Designing a nanobody against CheD, mutation by mutation

The starting design is a nanobody with no settled place on its target: the calculation cannot position it reliably on CheD, a probable chemoreceptor glutamine deamidase from Rheinheimera. Nobody has measured binding here, and every structure and outcome is a computed prediction.

The target sequence is: MVRPVAPPHVIDMFLQPGEWLIADRDCRIRTLLGSCVSFTCWHAAARIGGMTHFLLPAASAAATELAPGRYADSGLSAMLSDLEKLGLKKNQLQVKIFGGACMFSGKIAQTRQIGQQNIAAARQLIVHHGLNCVAEHVGGFHHRNLIFEVWSGQVWLKQVKND

The starting nanobody is: QVQLVEYGGGSVQAGGYLRLSCVASGSSISTYIMGWYRQAPGKERELVASISIGGSTNYADSVKGRFTISRDNAKNTVYLQMNSLKPEDTAVYYCAAYERRLAIIKYWGQGTQVTVSS

In silico complex, binder last:
Amino acid sequence: MVRPVAPPHVIDMFLQPGEWLIADRDCRIRTLLGSCVSFTCWHAAARIGGMTHFLLPAASAAATELAPGRYADSGLSAMLSDLEKLGLKKNQLQVKIFGGACMFSGKIAQTRQIGQQNIAAARQLIVHHGLNCVAEHVGGFHHRNLIFEVWSGQVWLKQVKND
Amino acid sequence: QVQLVEYGGGSVQAGGYLRLSCVASGSSISTYIMGWYRQAPGKERELVASISIGGSTNYADSVKGRFTISRDNAKNTVYLQMNSLKPEDTAVYYCAAYERRLAIIKYWGQGTQVTVSS
């Protein structure tokens, strides 16, 4: 099978924490992850993709309503709802999970393991929604620079040492 | 919704220059990624330049170094400065706006003709 060719001109988009974006084959989505986690969703036939960048597993109902993209469940649900409105069903998506690093240096006595909590939340949501998760790159101790090429569904990453 | 109207097309000799304007109404362009496309007779519409919400620019290889896209959010206007024009630049030029969250949604202008004679 011939790999899809990159478009002659690429629209670069940067995904901020707490956002989600849906883009087509002309687009490339970048983000930087520490303890946060991103889902990437890719519809191969349509060459449409979505990407989240959530910070925390869950929050109060009030916080969720104000900023749904900051939380694992509500952020993923919002993105999946947008994809469904475009006629793209959950079972047609190739899903990947990235992030969830431990950003603390020094003693493990730091009590919040937010990166691992985010990874666990993401995995539970994959099961809950019946999503086809085809890859993970999670955990560890370094930031991840991600580049999601929507024309191909490929995600390029580089781990970056903590400052 | 945003409505887009292109201005500044016309005829020019090879080596000349033109400046296209795209004036938006209905919404501020400050929240849109803006682009210029062109379509020559018998060819598919192609993206030639884009400018992000933050002002970062990208160009097709065929126009890089000759064309410059810019935006003026206060005037709700996007520009395409076209220098060193060639006959192969002859096309109808269209302005487009992309919604940030749903970047598959594009709003189009009606187009403006650019003709470059040899």

Residues are numbered sequentially along each chain, not by an antibody scheme. All mutations are in the nanobody, whose usual recognition loops are CDR1, CDR2 and CDR3. Each mutant is made from, and compared with, the best design so far, called the template.

The first mutant has phenylalanine in place of Leu102, in CDR3, and predicted affinity is essentially unchanged. A branched hydrophobic side chain becomes a larger, flat one, but neither design has a dependable pose from which to read contacts. The starting design remains the template.

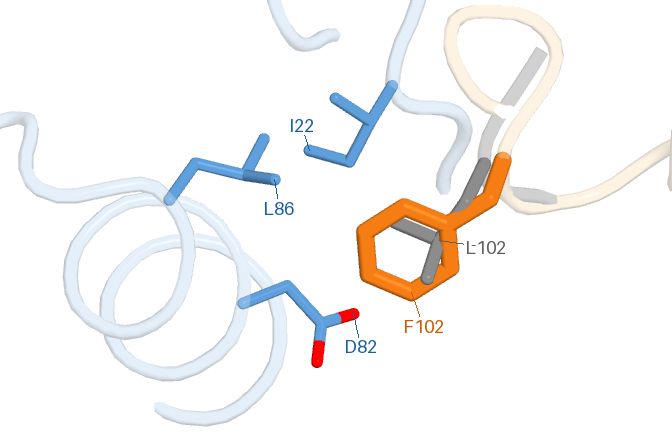
Phenylalanine (orange) in place of Leu102 (gray), with the target's Ile22, Asp82 and Leu86 in blue. Each close-up shows one of several predicted models, with close polar atoms joined by dashes; the text follows the consensus of the predictions, so the two can differ.

Glycine in place of Tyr98, also in CDR3, is disfavored by the calculation. Glycine removes the aromatic ring and frees the backbone, which could make the loop costlier to hold in shape. That is only an inference, since both poses are uncertain. The mutation is dropped.

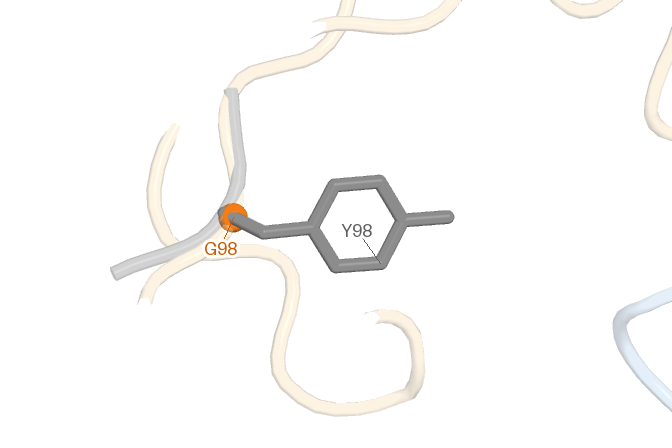
Glycine in place of Tyr98, with the old binder laid onto the new pose and no target residue near enough to draw.

Glutamine in place of Asn58, in CDR2, makes no appreciable difference to predicted binding. The side chain keeps its amide and grows by one carbon. The nanobody still has no defined seat, and the template stands.

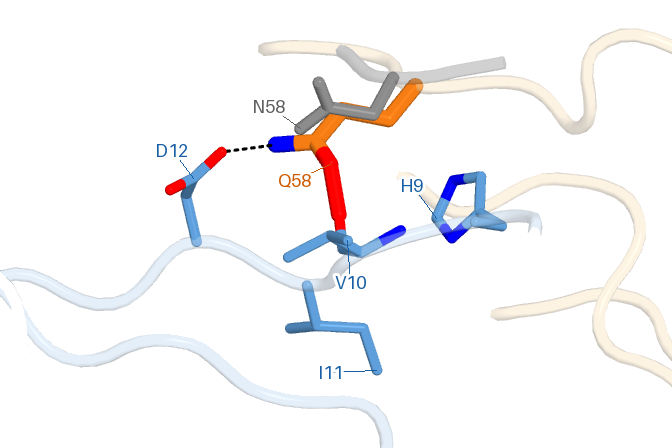
Glutamine in place of Asn58, with the target's His9, Val10, Ile11 and Asp12.

A mutant with alanine in place of Ser50 in CDR2 and aspartate in place of Arg100 in CDR3 is predicted to bind more weakly. One mutation removes a hydroxyl and the other reverses a charge. There are no trustworthy contacts to help separate their effects, and neither is kept.

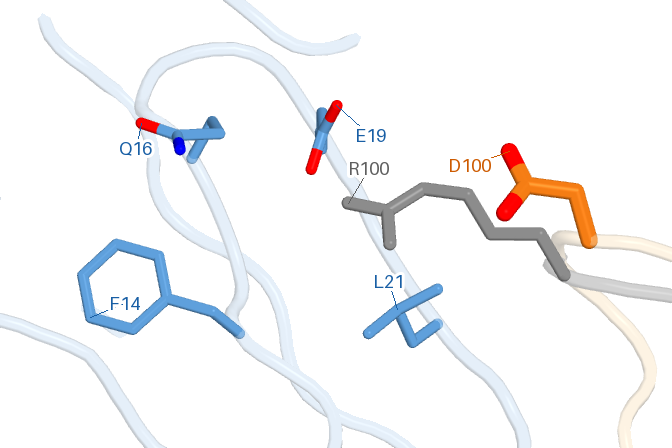
Aspartate in place of Arg100, with the target's Phe14, Gln16, Glu19 and Leu21.

With tyrosine in place of Leu102, predicted affinity stays about level. Like phenylalanine, this aromatic side chain leaves the placement unresolved, and its hydroxyl brings no evident benefit. The template keeps leucine.

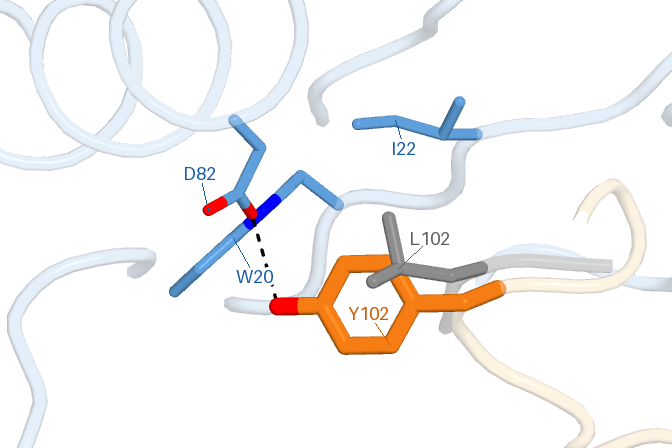
Tyrosine in place of Leu102, with the target's Trp20, Ile22 and Asp82.

Tryptophan in place of Arg101, in CDR3, gives a poorer predicted binder. A flexible, positively charged side chain becomes a bulky neutral one. Either charge or shape might matter, but without a reliable pose the cause stays open. Arginine is retained.

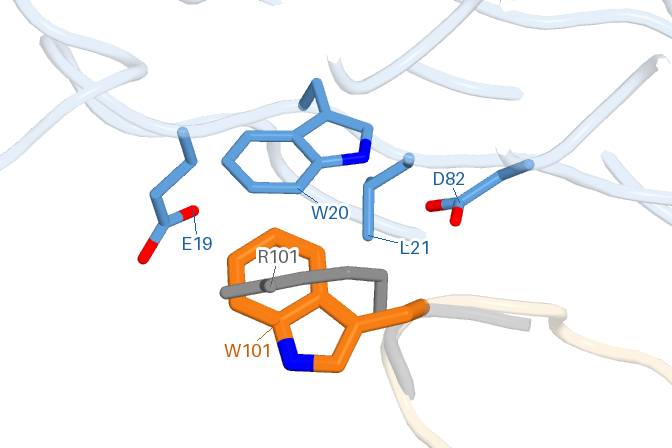
Tryptophan in place of Arg101, with the target's Glu19, Trp20, Leu21 and Asp82.

Glutamate in place of Arg100 is predicted to destabilize the complex. Contacts again cannot be assigned, but this time the charge reversal comes alone. Together with the aspartate mutant, it suggests that an acid suits this position less well than arginine. The template is unchanged.

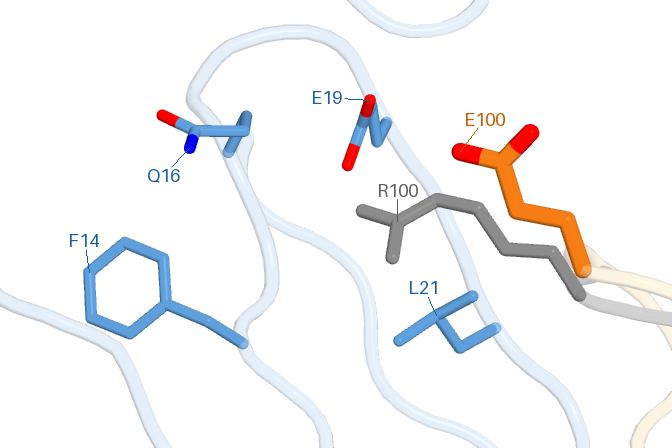
Glutamate in place of Arg100, with the target's Phe14, Gln16, Glu19 and Leu21.

With valine in place of Ile104, in CDR3, predicted affinity increases greatly. The nanobody now takes a well-defined position, with Val104 nestled against the target's strand residues Ile22, Ala23 and Ile48, its loop residue Asp24 and its helix residue Leu86. Valine is branched and hydrophobic like isoleucine, but one carbon smaller. A plausible reading is that this largely nonpolar patch welcomes a hydrocarbon side chain yet offers limited room. This mutant becomes the template.

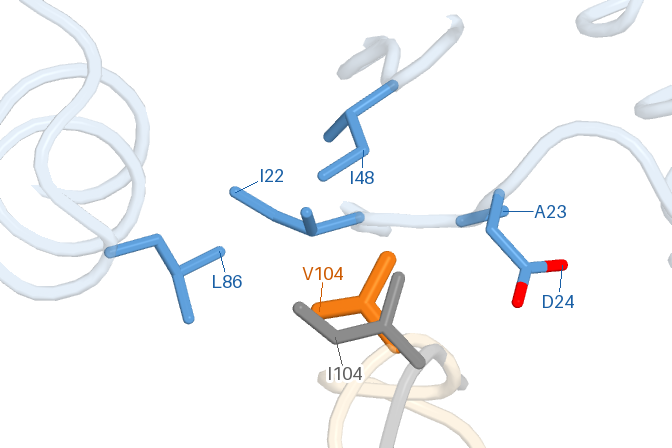
Valine in place of Ile104, with the target's Ile22, Ala23, Asp24, Ile48 and Leu86.

Serine in place of Arg100, combined with asparagine in place of Val104, is strongly disfavored by the calculation. In the template, Arg100 forms a salt bridge (a pairing of opposite charges) with the target's Glu19, hydrogen bonds to the backbone of its Phe14 and rests against its Leu21. Serine is probably too short to do this work and has no charge, while asparagine would bring a polar amide into valine's nonpolar patch. The defined pose disappears, and either mutation or both could be responsible. Both are discarded.

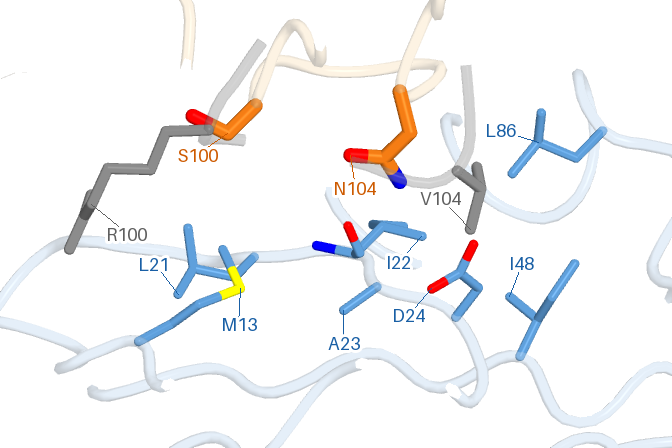
Asparagine in place of Val104 and serine in place of Arg100, laid onto the earlier design's pose, with target residues including Met13, Leu21, Ile22 and Ile48.

Valine in place of Ile105, in CDR3, makes a far poorer predicted binder. The template's Ile105 only grazes the target's Leu86, yet the mutant can no longer be placed with confidence. So marginal a contact does not explain so large an effect. The template stays as it is.

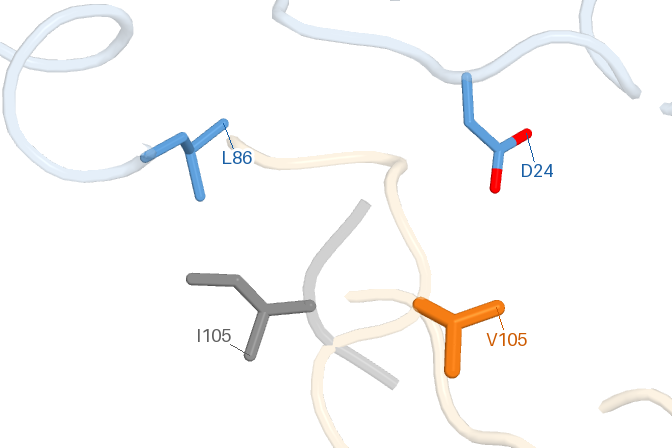
Valine in place of Ile105, with the target's Asp24 and Leu86.

With serine in place of Arg100 and valine in place of Leu102, predicted affinity decreases. Ser100 loses arginine's salt bridge to the target's Glu19 and its hydrogen bond to the Phe14 backbone, and merely brushes the target's Met13 and Leu21. Val102 still lies against the target's Ile22 but, unlike leucine, does not reach its Asp82. Losing arginine's polar contacts is a likely cost, consistent with the other mutants at position 100, although the shorter side chain at 102 may contribute. Neither mutation is carried forward.

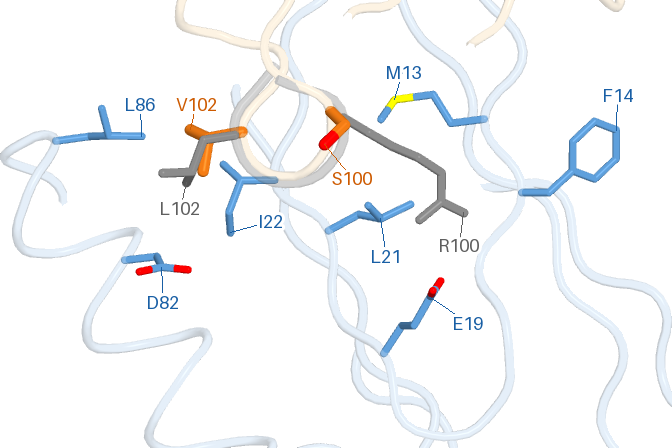
Serine in place of Arg100 and valine in place of Leu102, with target residues including Phe14, Glu19, Leu21, Ile22 and Asp82.

Arginine in place of Tyr98 is predicted to stabilize the complex greatly. Tyrosine leans on the target's Ile11; arginine preserves that contact and adds salt bridges to Asp24 and Asp26 in a target loop. It seems to suit this spot because it combines a long hydrocarbon stem with a positive tip, both of which the earlier glycine lacks.

The surrounding interface adjusts too. The nanobody's framework residues Tyr37 and Leu47 now meet the target's Asp26, and its Ser50 meets the target's Ile11. Meanwhile Leu102 and Val104 lose touch with the target's Asp82 and Leu86, respectively, and the nanobody's Lys106 gives up a salt bridge to the target's Asp24. The predicted gain is the net result of all these changes. The new template carries Arg98 and Val104.

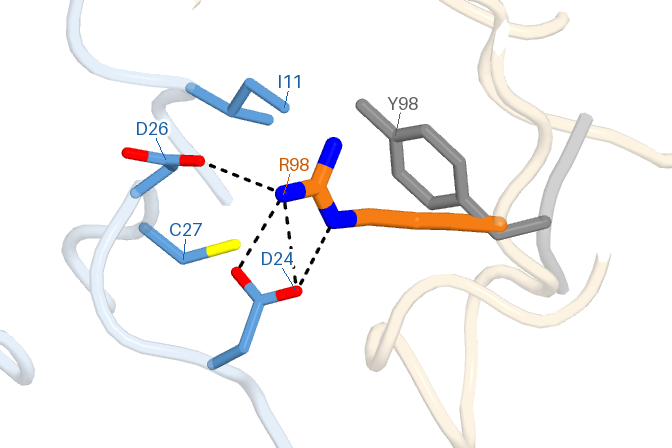
Arginine in place of Tyr98, with the target's Ile11, Asp24, Asp26 and Cys27.

The mutant with asparagine in place of Ser50 and tryptophan in place of Leu102 is predicted to bind much more weakly. In the template, Ser50 fits against the target's His9 and Ile11 and hydrogen bonds to His9, including through the backbone, while Leu102 touches the target's Ile22. Both replacements are larger, and the mutant has no dependable pose. Crowding is a reasonable guess, though it cannot be pinned on either position. The pair is rejected.

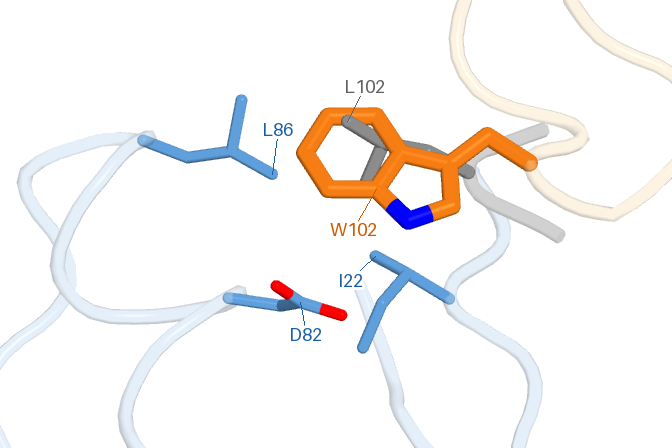
Tryptophan in place of Leu102, with the target's Ile22, Asp82 and Leu86.

With phenylalanine in place of Ser50, predicted affinity decreases sharply. The nanobody again loses its defined position, and here the effect belongs to position 50 alone. A large ring probably cannot fit where serine sits against the target's His9 and Ile11, and it has no hydroxyl for hydrogen bonding. Serine stays.

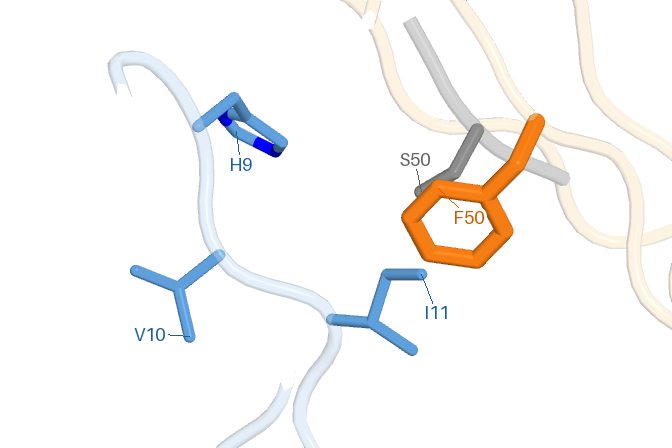
Phenylalanine in place of Ser50, with the target's His9, Val10 and Ile11.

A mutant with isoleucine in place of Leu102 and valine in place of Ile105 is predicted to bind more tightly. Ile102 keeps leucine's contact with the target's Ile22 and regains the one with Asp82. Val105 makes the same backbone hydrogen bond to the target's Asp24 as Ile105 does, while the nanobody's Arg101 loses contact with the target's Leu21. Improved packing at 102 may help, but neither mutation is tested alone on this template. Notice that Val105 is heavily disfavored on the earlier template, so its effect appears to depend on its neighbors, perhaps Arg98 or Ile102. Both mutations are kept.

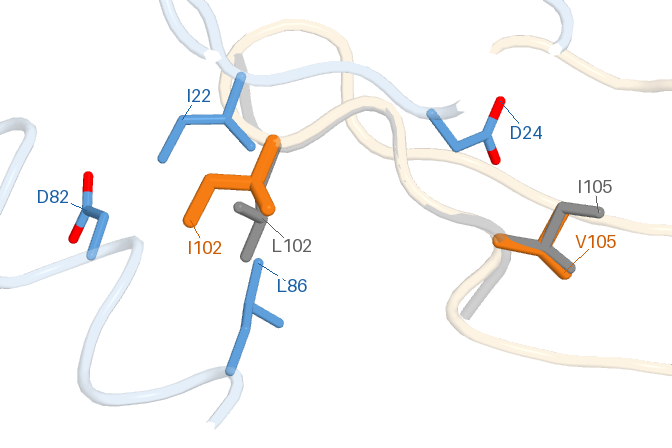
Isoleucine in place of Leu102 and valine in place of Ile105, with the target's Ile22, Asp24, Asp82 and Leu86.

This last mutant is the best design overall, a far better predicted binder than the start, with a confidently modelled interface. Its new residues, all in CDR3, are Arg98, Ile102, Val104 and Val105.

Its sequence is: QVQLVEYGGGSVQAGGYLRLSCVASGSSISTYIMGWYRQAPGKERELVASISIGGSTNYADSVKGRFTISRDNAKNTVYLQMNSLKPEDTAVYYCAARERRIAVVKYWGQGTQVTVSS

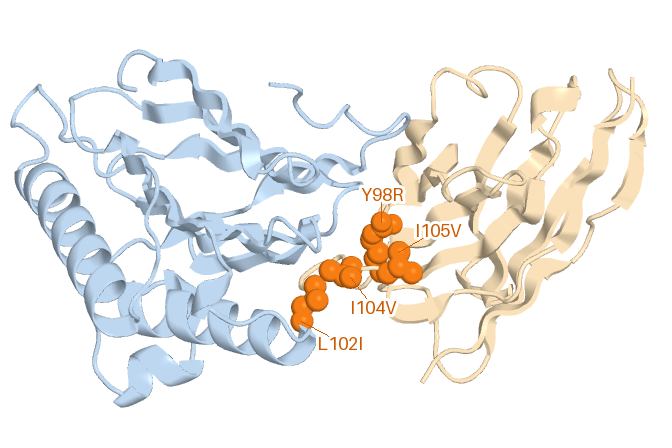
The whole final complex, with the target in pale blue, the nanobody in pale orange and side chains that differ from the start as orange spheres.

Against this face of CheD, the predictions favor a CDR3 whose backbone runs alongside the target's Ile22 to Asp24, hydrogen bonding through the nanobody's Arg101, Ala103 and Val105. Around it they favor long, positive side chains that reach the target's acids: Arg98 for Asp24 and Asp26, Arg100 for Glu19, and Arg101 for Asp82. Every mutant that gives up arginine at 100 or 101 is disfavored, as is glycine at 98.

The predictions also favor compact, branched hydrophobic residues, above all valine at 104, which ends up against the target's Ala23, Asp24 and Ile48. Leucine or isoleucine at 102 covers the target's Ile22, where aromatic rings show no advantage, and valine at 105 is supported only in the company of Arg98 and Ile102. Outside CDR3, a small, hydrogen-bonding serine is preferred at 50, with the nanobody's Ile33, Leu47 and Asn58 helping to enclose the target's His9 and Ile11. The calculations argue against bulk at 50, negative charge at 100 and, less certainly, a polar side chain at 104.